# Reshaping an antibody interface with spermidine N(1)-acetyltransferase

The target was spermidine N(1)-acetyltransferase from Piscirickettsia, an enzyme that acetylates polyamines, and the binder was an antibody Fv.

Target sequence: MAVHAKRVYFRAIEETDIDYLYLWSNDDEINEMLCGWHFPGSKGFIRDWVANQDKDQNNRRFIICNSDDNKPIGTISLVHIDWKNRNAYLGIMIGNKEYQGKGYGEESIKLITDYSFLELDLVRLDTDIIEYNYKSIGLFEKLGWIKEGCKNNFFYRKGKRWHRLSYGIEK

Starting Fv: VH: QVQLVQSGAEVKKPGASVKVSCKASGYTSIVNYVNWVRQAPGQGLEWMGLINVFNGTPNYAQKLQGRVTMTTDTSTSTAYMELRSLRSDDTAVYYCARFSRFTADYYWGQGTLVTVSS VL: DIQMTQSPSSLSASVGDRVTITCKASQNIFYSLGWYQQKPGKAPKRLIYSAEFLESGVPSRFSGSGSGTEFTLTISNLQPEDFATYYCQQQDGYRFTFGQGTKLEIK

In silico complex, binder last:
């Protein structure tokens, strides 16, 4: 299923995306800014991960594509969707460096938020941001997300421990 | 374009209450928080609190807890701030400010002068 | 509530000057600090959000920096329209506070 905005749209992850996903998941600059897994991944690991995307209705992961040239630019996900309590966690990564810092992340978060609230009837989204990721902090705060919590010294990276900041937005 | 229109100036005696309204006008769904900020003559800005317009949940500045009530009426796109047990140092211009997640921007009302004098 | 201490309280400068205003938070607020400009008789206008990011339409002569507990607003090449009062504001969860303000006056 595709979800459209002015400069981006979302589509399902396909096997043709494995090379992009492999490149992005192994890029140290990108992974420093993410909360999740931080080990180099083999192509086999990425292929298995792609093959399993359709097996879980509580996780919806998409490729972000540029509307003009259909080029994959990143991923956006609703994970741990709780259909009873009507909430989910949001993950986003702009992997294509040509598209970073140009408002595509902002447009993508607006689009998934509207999709979540209007089509999926969710009432709340959450995300977590590592404390030194000031660009993501600025992006989410610009979009009206509220810093609701801090898990002290949650991450270990580059010989230091870093706080995990929790952000939320309500319908 | 979204505009916030506040109720008119008021003169009150100490011990009274005041209720200031803030109506969103124009075609929009402002769906985030409404903040209330006041400014006494010649003084700085003081945040009073905010209210979530979707679920009606307020959060008040600690110094005003117990004296302030913030409400919203979604059918009229109007937010309200009521300040009770007024004192002379409550004389101020009261502003509302609303965030729109669609424009990612804050919109401010024109301000409401509340004068508290005996 | 988090206290925001802003300095100086007033500042005199000439057109073309570069000025720096500082803001100190009573506890770590990471990057969650905005800068506002207010002219007499008008509502405040946000210039900067999340310490360093300019609002749309704000001239690049305005810049913000800092993290944690100490933050700066710098205005380069002052223009006549920049003479106003400036406030920092923190946003930590659902509770906000402003600094005391800095009045920037023409020398």
């Amino acid at each position: 299923m595709a979800v459209h905005a002015k400069r981006v749209y979302f589509r399902a992850i396909e096997e043709t995306d494995i090379d992009y996903l492999y490149l992005w998941s192994n890029d140290d600059e990108i992974n420093e800014m993410l909360c999740g897994w931080h080990f180099p991944g083999s192509k086999g690991f990425i292929r298995d991960w792609v093959a399993n995307q359709d097996k879980d209705q509580n996780n919806r992961r998409f490729i972000i594509c540029n509307s003009d040239d259909n080029k994959p630019i990143g991923t956006i996900s609703l994970v741990h969707i709780d259909w009873k309590n009507r909430n989910a966690y949001l993950g986003i990564m702009i992997g294509n460096k040509e598209y970073q810092g140009k408002g595509y992340g902002e447009e993508s978060i607006k689009l998934i938020t509207d999709y979540s609230f209007l089509e999926l009837d969710l009432v709340r989204l959450d995300t977590d941001i590592i404390e030194y990721n000031y660009k993501s902090i600025g992006l989410f705060e610009k979009l009206g997300w509220i810093k609701e919590g801090c898990k002290n010294n949650f991450f270990y990276r580059k010989g230091k421990r870093w706080h995990r900041l929790s952000y939320g937005i309500e319908k | 374009q979204v505009q916030l229109v506040q109720s008119g100036a008021e003169v009150k005696k100490p011990g009274a209450s005041v209720k200031v309204s803030c109506k969103a006008s124009g075609y929009t769904s402002i769906v985030n928080y409404v903040n209330w900020v006041r400014q006494a003559p010649g003084q700085g800005l003081e945040w009073m609190g905010l209210i979530n317009v979707f679920n009606g949940t307020p959060n008040y500045a600690q110094k005003l807890q117990g004296r302030v009530t913030m409400t919203t009426d979604t059918s009229t796109s109007t937010a309200y701030m009521e300040l009770r047990s007024l004192r002379s140092d409550d004389t101020a211009v009261y502003y509302c400010a609303r965030f729109s997640r669609f424009t990612a921007d804050y919109y401010w009302g024109q301000g409401t002068l509340v004068t508290v004098s005996s | 509530d988090i206290q925001m201490t802003q300095s100086p309280s007033s500042l005199s400068a000439s057109v073309g000057d570069r000025v720096t205003i500082t803001c100190k938070a009573s506890q770590n607020i990471f990057y969650s600090l905005g800068w506002y400009q207010q002219k007499p008789g008008k509502a405040p206008k946000r210039l900067i959000y999340s310490a360093e990011f300019l609002e749309s339409g704000v001239p690049s002569r305005f810049s913000g920096s800092g993290s944690g507990t100490e933050f700066t607003l710098t205005i380069s090449n002052l223009q006549p329209e920049d003479f106003a009062t400036y406030y920092c504001q923190q946003q930590d969860g659902y509770r906000f506070t402003f600094g005391q303000g800095t009045k920037l006056e023409i020398k």

The site included two helical stretches, around K110–L118 and Y134–L143, and strands carrying I146–E148 and I169–E170, with K171 at the chain's end. It mixed exposed hydrophobic side chains with lysines and glutamates.

All structures and binding changes here were computed by a model that scored predicted interfaces; none was measured. H: and L: mark the antibody's heavy and light chains, each numbered sequentially, and unprefixed residues belong to the target. Each mutant was built on, and compared with, the best design so far, called the template.

## 1. H:Y33H and H:F102Y

Replacing these aromatics in CDR-H1 and CDR-H3 left predicted binding essentially unchanged. H:Y33 had rested against I146, whereas the smaller histidine only grazed E170. H:Y102 kept the hydrogen bond to K110, as expected for a bond made through the binder's backbone. The starting design remained the template.

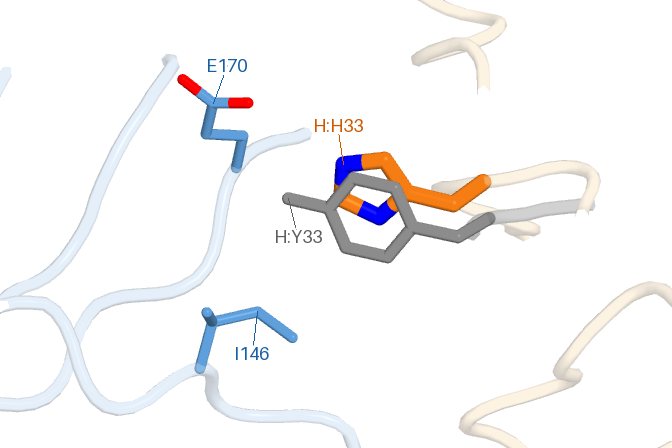
H:Y33H with I146 and E170, showing the old side chain in gray, the new one in orange and target residues in blue. Here and below, any dashes link polar atoms that lie close in one sampled model; the discussion ignores those that don't recur across predictions.

## 2. H:R101Y and H:A104T

This CDR-H3 mutant was far less likely to bind, by the model, and was dropped. H:R101 had lain against I169 and H:A104 against K142. A rigid ring or a branched threonine may have crowded the loop, but the mutant could not be placed reliably, so the cause stayed uncertain.

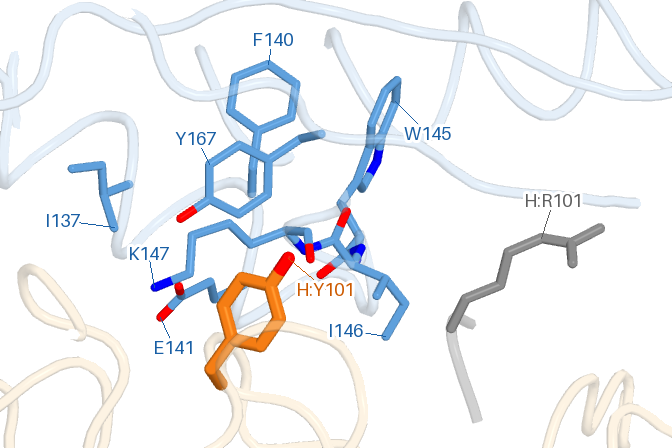
H:R101Y laid onto the template's pose, with target residues including E141, W145 and Y167.

## 3. H:Y33H, H:F54S, H:F99S and L:D92E

With replacements in all three heavy-chain CDRs and CDR-L3, the mutant scored far below the template. No dependable complex emerged. The serines removed the rings of H:F54, beside K171, and H:F99, over L143 and G144, while L:D92 had only brushed K147. Lost hydrophobic packing was a plausible cause, though no replacement could be singled out.

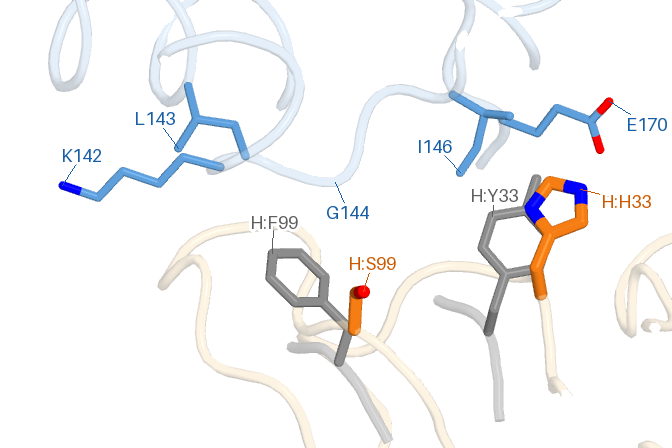
H:F99S and H:Y33H with K142, L143, G144, I146 and E170.

## 4. H:Y33G and L:G93H

Predicted binding was sharply reduced by this pair, and the template stood. Glycine stripped away the side chain that had met I146. In CDR-L3, L:G93 had formed a backbone-to-backbone hydrogen bond with K147, and a histidine ring may have been awkward so close to the strand. With no trustworthy pose, either explanation remained possible.

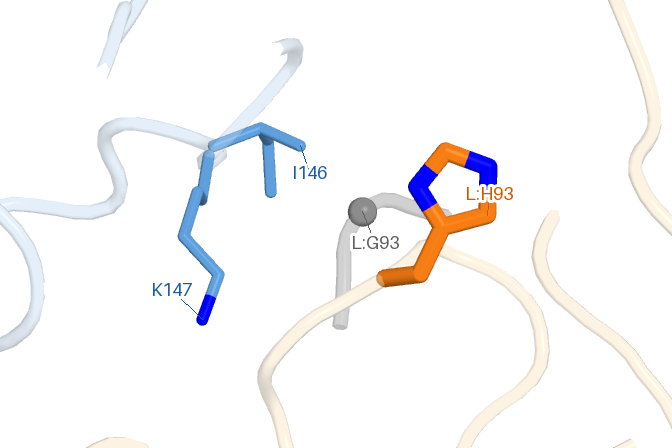
L:G93H laid onto the template's pose, beside I146 and K147.

## 5. H:N55S

This single CDR-H2 replacement was predicted to strengthen binding. The asparagine had only skimmed E170, and the serine made no consistent contact with the target, so the contacts did not explain the gain. An effect on the loop's shape was conceivable. The mutant became the template.

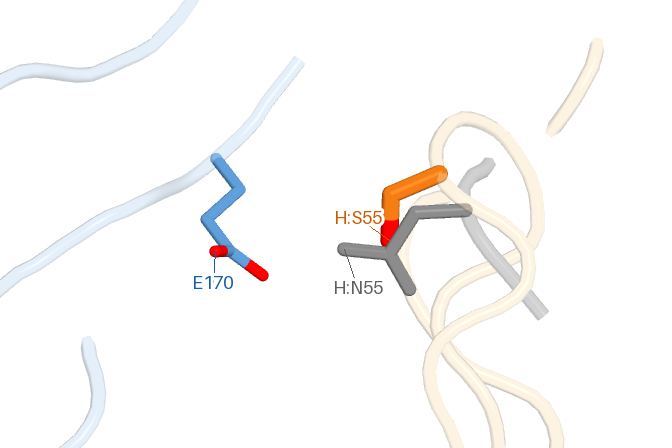
H:N55S near E170.

## 6. H:F54N, H:R101M, L:G93N and L:Y94R

Together these replacements improved predicted binding, and all four were carried forward.

In CDR-H2, H:F54 had leaned on V123 and K171; asparagine stayed against K171 and added a hydrogen bond to its backbone. In CDR-H3, H:R101 had contacted F117 and I169, whereas methionine settled against K110, T113 and L143. A flexible, uncharged chain plausibly suited that patch of leucine, threonine and lysine methylenes.

In CDR-L3, L:N93 preserved the backbone bond to K147. L:Y94 had touched I146 and hydrogen-bonded to E148; arginine kept the I146 contact and formed salt bridges with E148 and E170, despite the like charge of R124 nearby. Elsewhere, H:I30 gained contact with D114, F117 and L118, while L:I29 lost its backbone bond to K147. The credit could not be assigned to any one replacement.

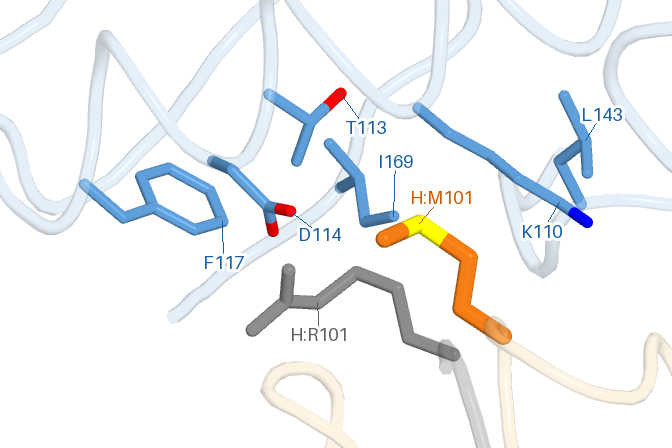
H:R101M with K110, T113, D114, F117, L143 and I169.

## 7. L:F30L

Leucine at this CDR-L1 position was predicted to weaken binding greatly. The phenylalanine had spread across E131, K147, C150, H163 and L165, but leucine reached only K147 and L165. Hydrophobicity alone was evidently insufficient, and this surface seemed to need the reach and flat face of the ring. L:F30 was retained.

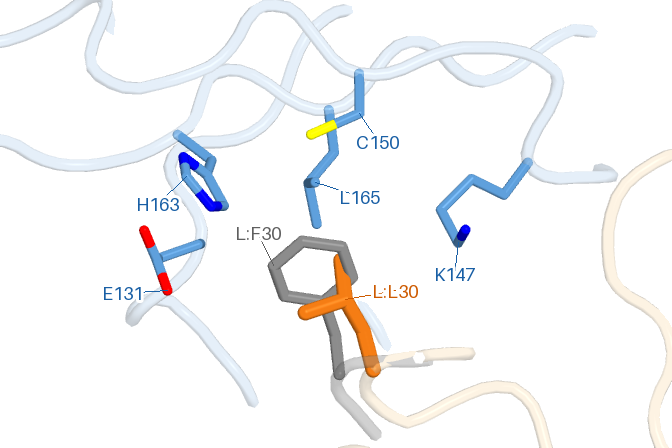
L:F30L among E131, K147, C150, H163 and L165.

## 8. H:Y33M

The methionine mutant scored about level with the template and was not adopted. By now H:Y33 was hydrogen-bonded to E170, which methionine merely grazed, and H:I30 also lost touch with L118. The tyrosine's bond therefore appeared dispensable, perhaps because other binder residues also engaged E170.

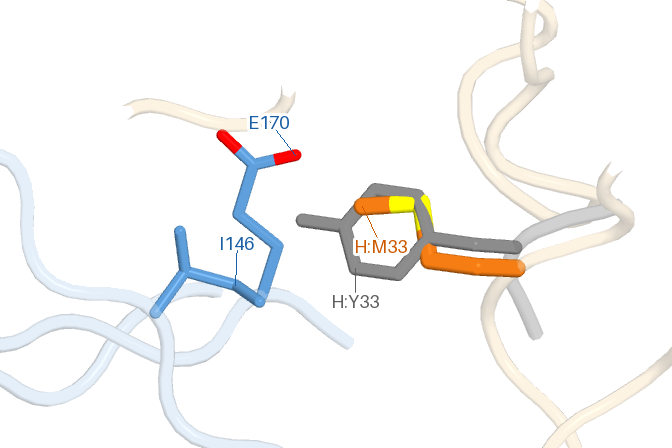
H:Y33M with I146 and E170.

## 9. H:N54K, L:S32R, L:E52R and L:D92Y

These replacements left the Fv much less likely to bind, by the model, and were discarded. No credible pose was found. In the template, H:N54 bonded to the K171 backbone, L:S32 in CDR-L1 to E141 and K147, and L:E52 in CDR-L2 lay against Y134. L:D92 formed a salt bridge with K147. Removing that acid while adding positive charge near target lysines may have been repulsive, and arginine may have been too large to replace the serine.

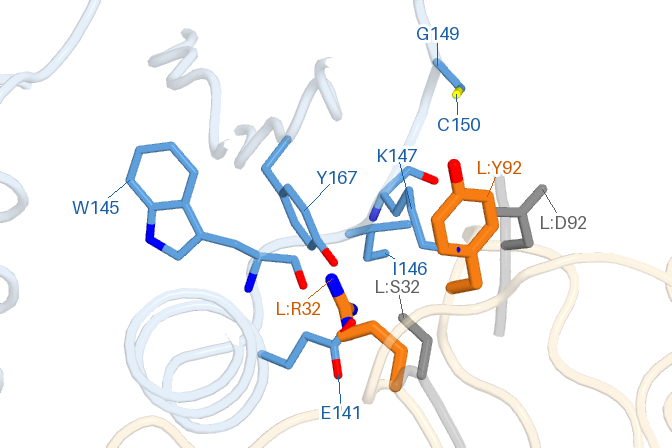
L:S32R and L:D92Y laid onto the template's pose, with target residues including E141, I146 and K147.

## 10. L:S32H

On its own, this replacement caused a large fall in predicted binding. Serine had hydrogen-bonded to both E141 and K147. Histidine held on to E141 but lost K147, and the neighboring L:F30 lost contact with E131. The ring probably overfilled a space suited to a small hydroxyl group, so the template kept its serine.

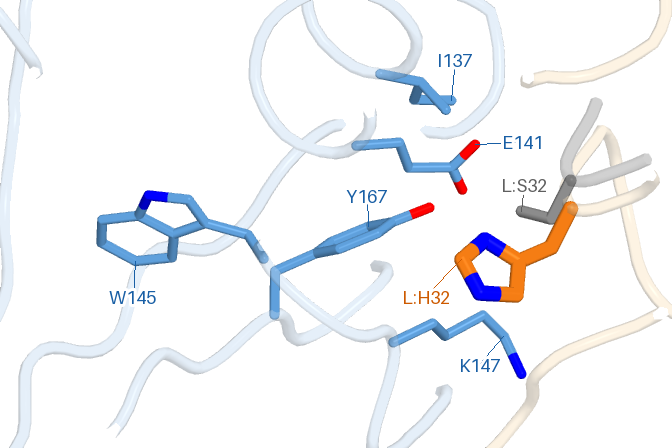
L:S32H with I137, E141, W145, K147 and Y167.

## 11. H:Y33F and L:Y49N

This mutant scored below the template and was set aside. Without its hydroxyl, H:F33 could not hydrogen-bond to E170. The framework residue L:Y49 had covered G138 and K142; asparagine still touched K142 and bonded to the G138 backbone, while L:Q91 gained contact with I146. Since histidine and methionine had been tolerated at H:Y33, losing the light-chain ring was the likelier cost, although it was not tested alone.

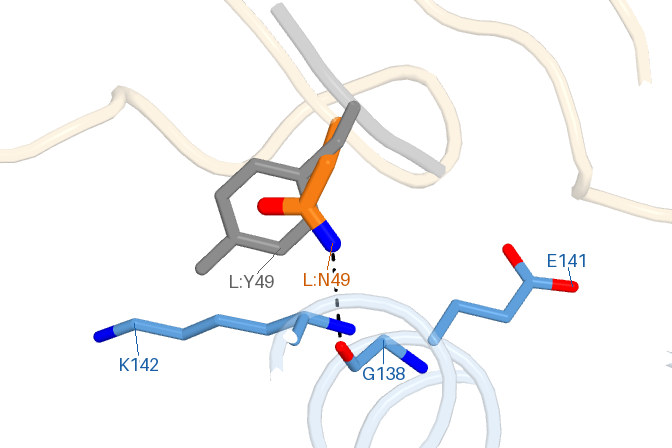
L:Y49N beside G138, E141 and K142.

## 12. H:Y33D, H:M101F, H:F102D and L:S32M

Predicted binding dropped steeply with this set, and none of it was kept. The model found no convincing complex, leaving several suspects. H:D33 would put an acid where tyrosine had bonded to E170. H:F101 would bring a rigid ring to methionine's patch, and H:D102 a charge to the position whose backbone held K110. L:M32 would forfeit the serine's bonds to E141 and K147.

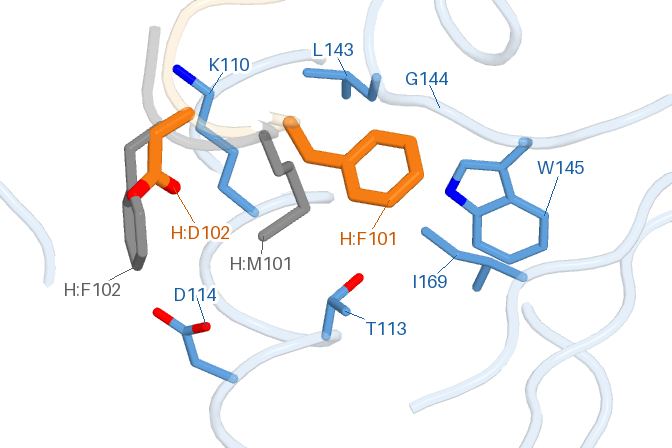
H:M101F and H:F102D laid onto the template's pose, with target residues including K110, T113, D114 and L143.

## 13. H:F102P and L:E52L

The model judged this mutant more likely to bind, and it became the template. Proline kept the backbone hydrogen bond to K110, as tyrosine had, and may have stiffened CDR-H3. Leucine replaced glutamate against Y134, plausibly a better partner for an aromatic face. H:F99 also gained contact with K142. The replacements arrived together, so their shares of the gain were unresolved.

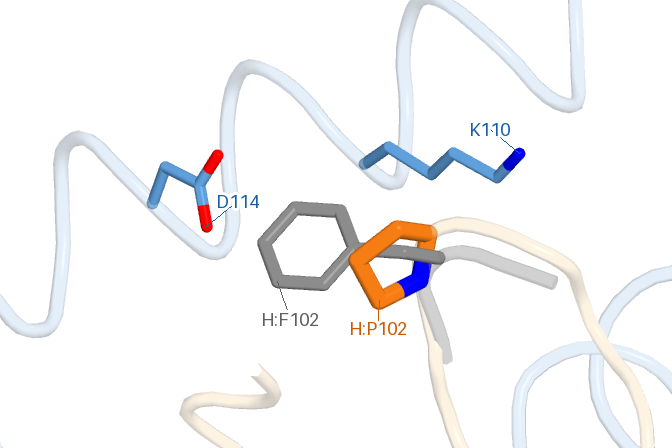
H:F102P with K110 and D114.

## 14. L:N93G

Restoring the original glycine made little difference to predicted binding, and the template kept asparagine. The backbone bond to K147 gave way to glancing contact with I146 and K147. H:Y33 lost its bond to E170, and H:N52 its bond to the K171 backbone, while L:F53 gained contact with K135 and L:D92 with K147. These shifts may have offset one another; the asparagine did not seem essential.

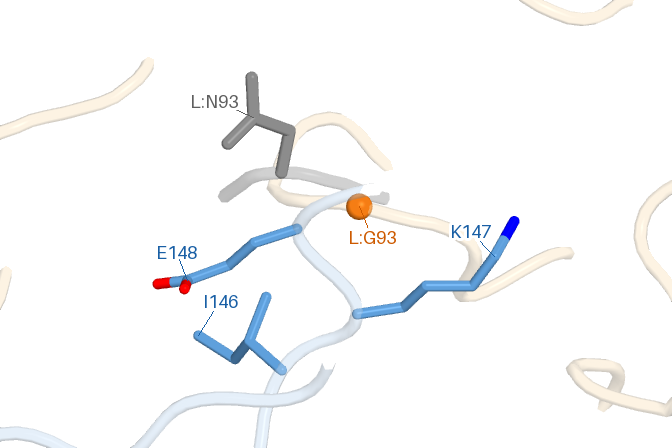
L:N93G alongside I146, K147 and E148.

## 15. H:V31I and L:F30L

This combination reduced predicted binding and was not taken forward. In CDR-H1, the longer isoleucine kept valine's contact with I169 and also reached F117. L:L30, however, retained only L165 from the phenylalanine's broad footprint. The loss was milder than with L:F30L alone, but the template had changed since then, so a benefit from isoleucine was not established.

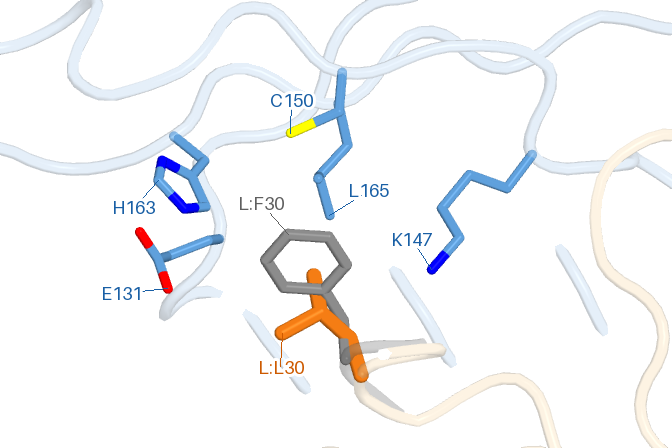
L:F30L with E131, K147, C150, H163 and L165.

## 16. H:F99Y and L:F30L

The mutant scored far below the template, which stayed in place. H:Y99 preserved the contacts with K142, L143 and G144 and added a hydrogen bond to the K142 backbone. Leucine again touched only L165. The missing light-chain ring was the probable cause, leaving the tyrosine's own effect unknown.

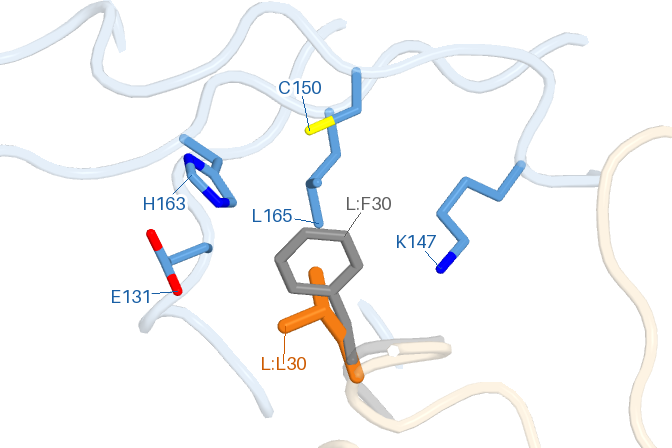
L:F30L shown against E131, K147, C150, H163 and L165.

## The final design and the target's preferences

The best design was mutant 13, which scored far above the starting Fv and had a confidently predicted interface. It carried H:F54N, H:N55S, H:R101M, H:F102P, L:E52L, L:G93N and L:Y94R.

Final Fv: VH: QVQLVQSGAEVKKPGASVKVSCKASGYTSIVNYVNWVRQAPGQGLEWMGLINVNSGTPNYAQKLQGRVTMTTDTSTSTAYMELRSLRSDDTAVYYCARFSMPTADYYWGQGTLVTVSS VL: DIQMTQSPSSLSASVGDRVTITCKASQNIFYSLGWYQQKPGKAPKRLIYSALFLESGVPSRFSGSGSGTEFTLTISNLQPEDFATYYCQQQDNRRFTFGQGTKLEIK

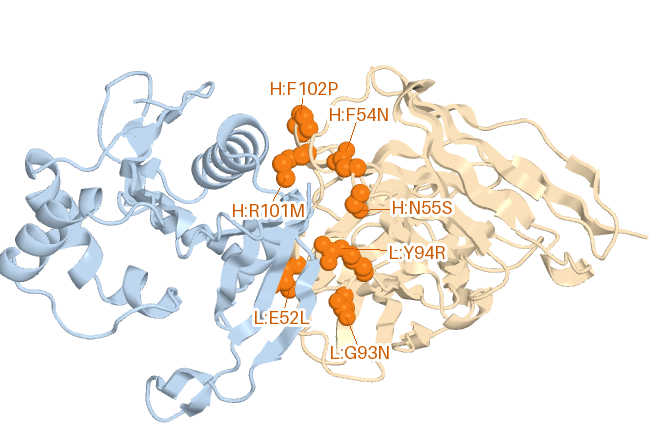
The final complex, with the target in pale blue, the Fv in pale orange and side chains that differ from the start as orange spheres.

The predictions spoke most clearly about CDR-L1. They favored the broad ring of L:F30 over the surface around C150, H163 and L165, and the small, polar L:S32 beside E141. H:N55S was the only isolated gain, although it had no steady contact.

Support for the rest came mainly from combined replacements and modelled contacts. Along the helices, the predictions favored aromatics at H:F99 and L:Y49, flexible methionine at H:M101 against T113 and L143, leucine at L:L52 against Y134, and proline at H:P102, whose backbone held K110. Near the strands they favored polar and charged partners: L:R94 for E148 and E170, L:D92 for K147, and H:N54 for the K171 backbone. H:Y33 and L:N93 tolerated some variation.

The predictions argued against shrinking L:F30 or enlarging L:S32 and, less certainly, against stripping the rings from H:F99 or L:Y49, putting a ring in place of H:M101, or placing like charges beside E170 or K147.